Tuning an antibody Fv against a DUF2255 family protein

The target is a DUF2255 family protein from a Chloroflexota bacterium: MEIETVSRDGVVHRTIIWIVADDRDAHVRSVRGARGRWYRELRDRPEGALILAGNRVPVRGVAASDAASIELVSDLLRAKYGHRSAASTESMLTPETLPTTLRLEPA

The starting antibody Fv, numbered sequentially along each chain, is: VH: EVQLVQSGAEVKKPGASVKVSCKASGYNILLYFIYWVRQAPGQGLEWIGEIYPILDETNFNEKFKSRATLTVDTSTSTAYLELSSLRSEDTAVYYCARGVFMNYWGQGTLVTVSS VL: DIQMTQSPSSLSASVGDRVTITCKASQNVNEDLAWFQQKPGKAPKGLIYSATTLQSGVPSRFSGSGSGTDFTLTISSLQPEDFATYYCQQYYSDALTFGQGTKVEIK

All structures and effects of substitutions here are computed predictions, not measurements.

Does light-chain Y92F compromise binding relative to the starting design? Yes, predicted binding is weaker. In CDR-L3, the tyrosine rests against target R8 and D44 and hydrogen-bonds to both. Phenylalanine keeps only the backbone hydrogen bond to target R40, and heavy-chain F33 also loses contact with target R35. Reaching R8 and D44 seems to matter, and the tyrosine stays.

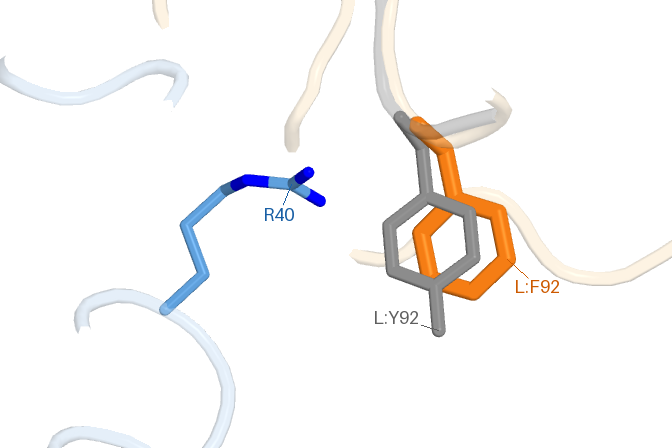
Light-chain Y92F near target R40, with the old binder overlaid on the new pose, the old side chain gray, the new one orange and the target blue. Each close-up shows one of several predicted models, with close polar atoms joined by dashes; a bond that most other predictions lack is treated as absent in the text.

Does heavy-chain E50Q cost us anything? Yes, a great deal of predicted binding is lost. This CDR-H2 glutamate forms a salt bridge with target R35, and with glutamine the antibody cannot be placed reliably. The side chains are similar in size, so the missing negative charge is the likely cause.

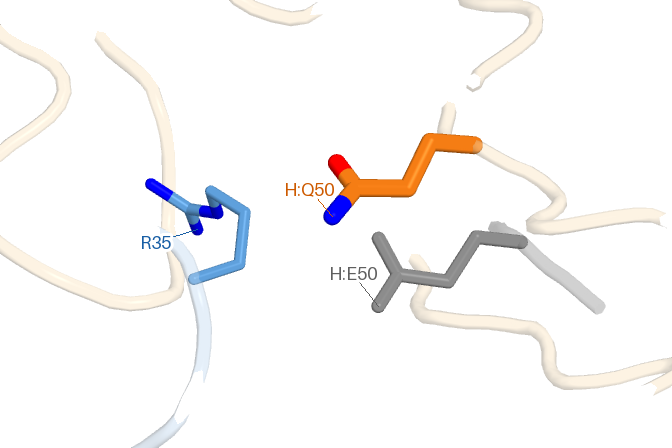
Heavy-chain E50Q beside target R35.

Does light-chain S93Q leave binding intact? Yes, the prediction is essentially untouched. Both residues hydrogen-bond to target R35 through the CDR-L3 backbone, which probably makes the side chain less important. With nothing gained, serine stays.

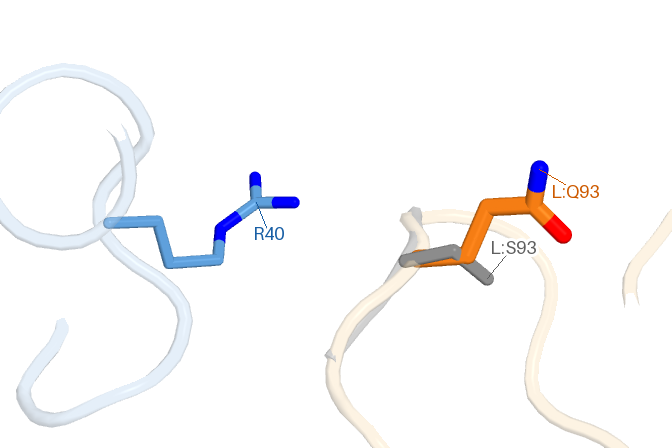
Light-chain S93Q near target R40.

Good or bad for binding: heavy-chain Y32F/E57G with light-chain Y92E/D94E? Very bad, by prediction. Beforehand, heavy-chain Y32 in CDR-H1 touches target T94 and E96, and light-chain Y92 engages target R8 and D44. Heavy-chain E57 in CDR-H2 and light-chain D94 in CDR-L3 form salt bridges with target R32 and R40, respectively. The variant has no dependable pose. Removing an acid and an aromatic ring could both hurt, but their effects cannot be separated.

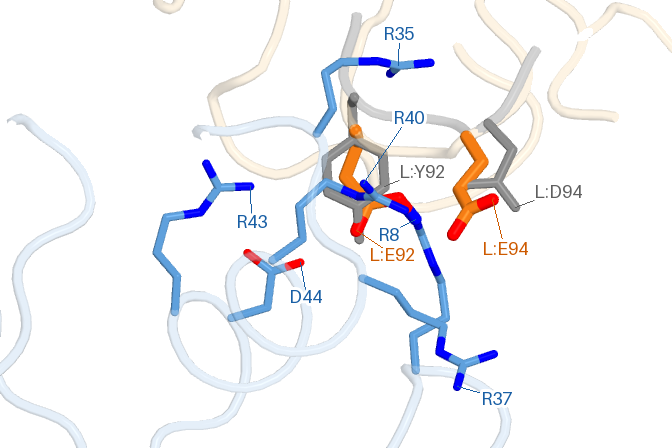
Light-chain Y92E/D94E among target R8, R35, R37, R40, R43 and D44.

Does heavy-chain F101Y with light-chain Y92W compromise binding? No, it is a predicted improvement. At heavy-chain position 101 in CDR-H3, tyrosine lies against target E96 as phenylalanine did. The tryptophan gives up the hydrogen bonds to target R8 and D44 but still touches both, and now leans on target R40 while keeping its backbone bond there. A broad ring may suit the flat charged groups of these arginines, although neither substitution is tested alone. Both are carried forward.

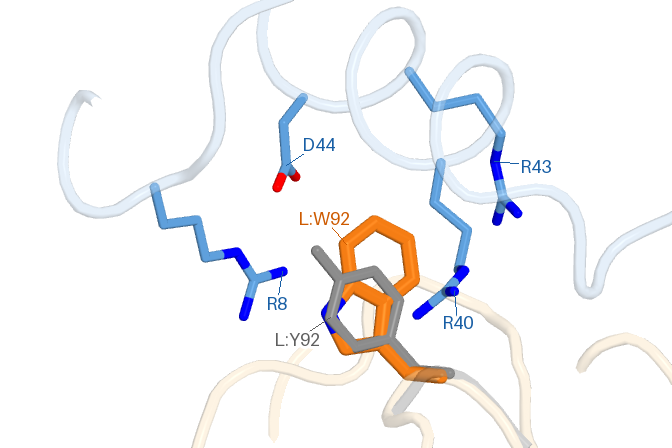
Light-chain Y92W among target R8, R40, R43 and D44.

Does heavy-chain Y32D/Y35K cost us anything against the best design so far? Yes, modelled binding falls sharply. In CDR-H1, Y32 lies against target T94 and E96, while Y35 grazes target R35. No reliable pose emerges afterward. Each substitution would put a charge near a like charge, so repulsion is plausible, as is the loss of aromatic packing.

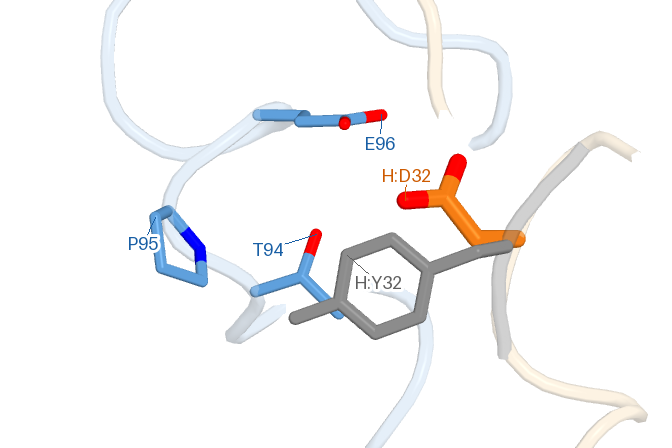
Heavy-chain Y32D near target T94, P95 and E96, with the variant overlaid on the earlier pose.

Does heavy-chain F33P leave binding intact? Yes, and it improves the prediction. The CDR-H1 phenylalanine contacts target R32 and R35, whereas proline only brushes target E96. Elsewhere, heavy-chain I54 gains contact with target S88, heavy-chain L55 with target V31, and light-chain Y91 with target A34. Heavy-chain Y52 loses its contact with V31, including a hydrogen bond to that residue's backbone. The smaller, rigid proline may let neighboring loops settle more favorably, and it is kept.

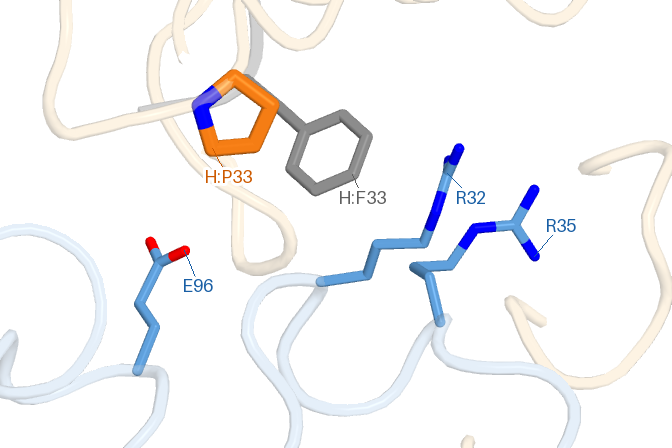
Heavy-chain F33P with target R32, R35 and E96.

Is heavy-chain G99I good or bad for binding? Bad, according to the prediction. Either residue at this CDR-H3 position only skims target E96, but the neighbors change partners. Heavy-chain Y101 gains target A34 and P99, and heavy-chain M102 gains target P95, while heavy-chain V100 no longer nestles against target R35 and E96. The added bulk may shift the loop away from its more valuable contacts, so glycine stays.

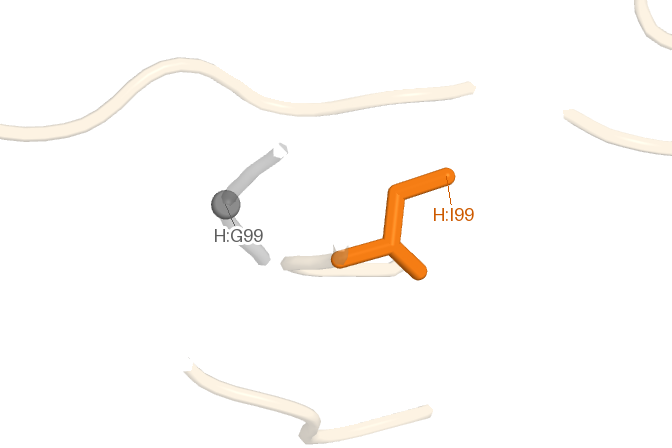
Heavy-chain G99I, with the old binder overlaid on the new pose and no target residue near enough to draw.

Does light-chain E31D compromise binding? No, it is predicted to match the best design so far. Neither acid at this CDR-L1 position makes a lasting target contact, which probably explains why shortening it matters little. Glutamate is retained.

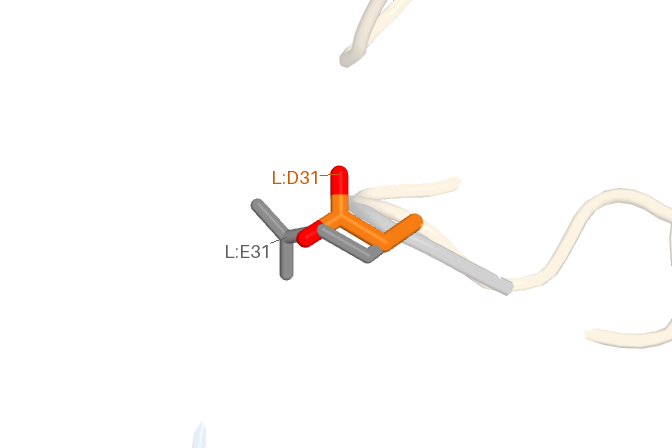
Light-chain E31D, with no target residue near enough to draw.

Does heavy-chain L31K/Y32F/R98Y/Y101R cost us anything? Yes, the expected loss of binding is large. In CDR-H1, L31 had touched target E90 and S91, and Y32 target T94 and E96. In CDR-H3, Y101 had rested on E96 and R98 had grazed it. The antibody now adopts a different pose in which none of these positions holds a steady contact. Nearby target acids do not guarantee a welcome for new positive charges, though no single substitution can be blamed.

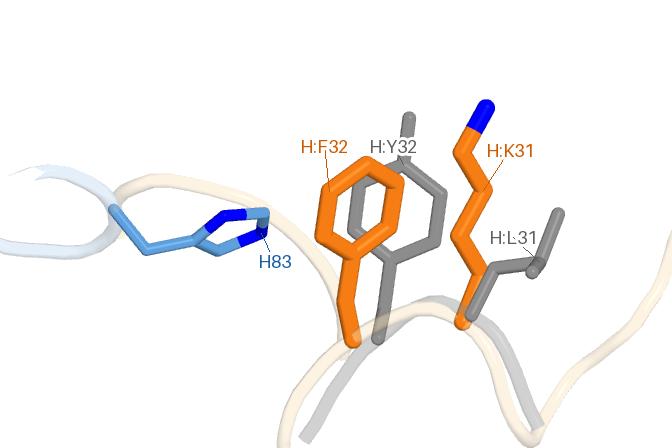
Heavy-chain L31K/Y32F near target H83, with the old binder overlaid on the new pose.

Does heavy-chain L55V/R98S leave binding intact? No, it severely impairs predicted binding. L55 in CDR-H2 lies against target V31 and R32, and R98 has only a marginal contact with target E96. The variant cannot be placed with confidence. Valine may be too short, or the arginine may help shape CDR-H3, but both ideas are conjecture.

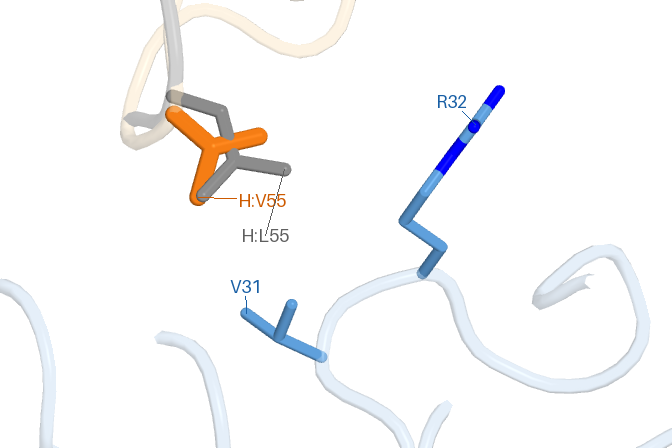
Heavy-chain L55V beside target V31 and R32.

Good or bad for binding: heavy-chain E50W with light-chain L96D? Very bad, as modelled. The salt bridge from E50 to target R35 disappears, and tryptophan only brushes target R32 and R35. In CDR-L3, aspartate replaces leucine's packing against R35 with a new salt bridge. Heavy-chain Y35 also gains a hydrogen bond to R35, and heavy-chain Y52 one to the backbone of R32. These gains do not compensate, suggesting that it matters where the arginine's acidic partner sits.

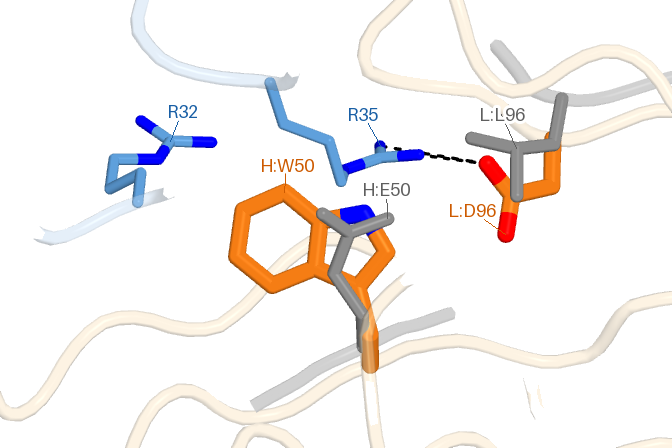
Heavy-chain E50W and light-chain L96D around target R32 and R35.

Does heavy-chain Y52E with light-chain L96F compromise binding? Yes, predicted binding is far weaker. The CDR-H2 tyrosine lies against target R32, which glutamate scarcely reaches. Phenylalanine keeps leucine's contact with target R35, and heavy-chain E50 gains a salt bridge to R32. Losing the ring beside R32 may outweigh that gain, though crowding by phenylalanine could also contribute.

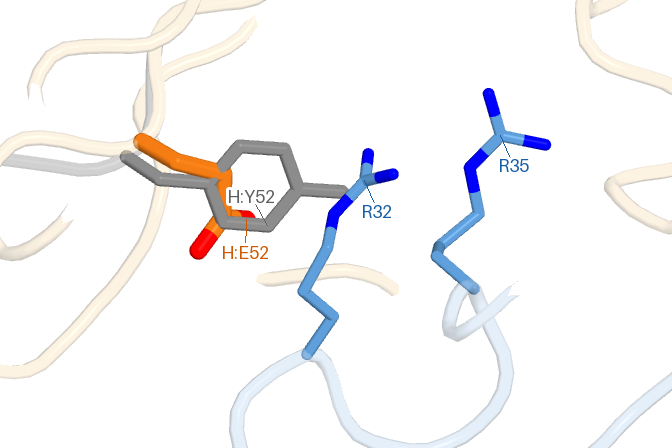
Heavy-chain Y52E beside target R32 and R35.

Does heavy-chain Y52F/E57D/N103D with light-chain L96I cost us anything? No, it gains predicted binding. F52 keeps the ring against target R32 and also reaches target R35. D57 preserves the salt bridge to R32, and I96 the packing against R35. In CDR-H3, heavy-chain position 103 loses its faint contact with target E96, while the backbone of heavy-chain Y101 gains a hydrogen bond to E96. The substitutions seem to refine an existing fit, and they are carried forward as a group, with no individual credit.

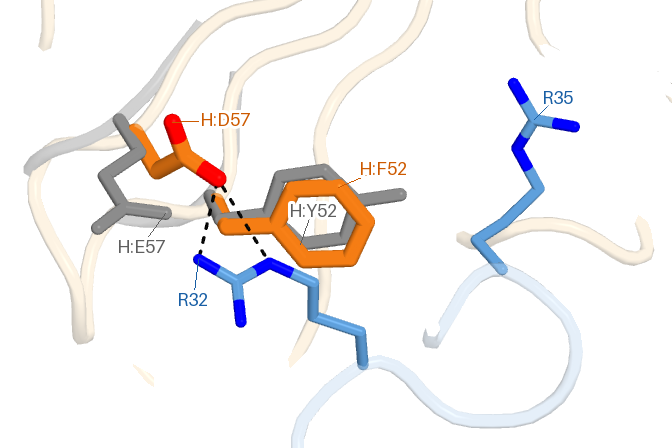
Heavy-chain Y52F/E57D beside target R32 and R35.

Does heavy-chain P33S/F52L leave binding intact? No, it impairs modelled binding. Serine loses proline's light touch on target E96, and leucine contacts target R32 but no longer R35. Heavy-chain L55 also lets go of target V31 and R32, and heavy-chain Y101 loses its backbone bond to E96. Greater flexibility, loss of the aromatic ring, or both may loosen the fit, and neither substitution is kept.

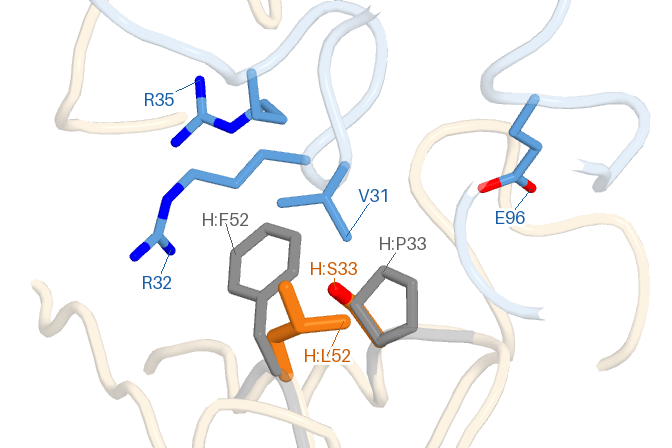
Heavy-chain P33S/F52L with target V31, R32, R35 and E96.

The best design overall carries heavy-chain F33P/Y52F/E57D/F101Y/N103D and light-chain Y92W/L96I. Its interface is modelled with confidence, and it is predicted to bind far better than the start. Its sequence is: VH: EVQLVQSGAEVKKPGASVKVSCKASGYNILLYPIYWVRQAPGQGLEWIGEIFPILDDTNFNEKFKSRATLTVDTSTSTAYLELSSLRSEDTAVYYCARGVYMDYWGQGTLVTVSS VL: DIQMTQSPSSLSASVGDRVTITCKASQNVNEDLAWFQQKPGKAPKGLIYSATTLQSGVPSRFSGSGSGTDFTLTISSLQPEDFATYYCQQYWSDAITFGQGTKVEIK

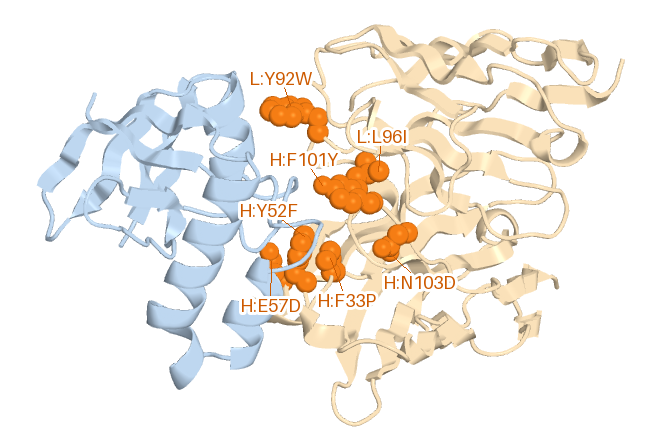
The final complex, with the target pale blue, the binder pale orange and side chains that differ from the start as orange spheres.

On this arginine-rich target surface, the predictions favor well-placed acids alongside aromatic and aliphatic packing. The clearest need is an acid at heavy-chain position 50, facing target R35. Heavy-chain D57, light-chain D94 and light-chain D32 pair with target R32, R40 and R43, respectively, though none is tested alone. Around these, the favored designs have an aromatic ring at heavy-chain 52, proline at heavy-chain 33, leucine or isoleucine at light-chain 96, and a ring at light-chain 92 large enough to reach target R8 and D44.

The predictions also favor keeping heavy-chain Y32, V100 and Y101 around target E96, heavy-chain L55 against target V31 and R32, and heavy-chain L31 and I54 on the target helix bearing S91. Light-chain positions 31 and 93 tolerate the substitutions tried. The changes they disfavor are neutralizing or relocating the acid that meets R35, adding bulk at heavy-chain G99 and, judging from combined substitutions, replacing packing side chains with charged ones.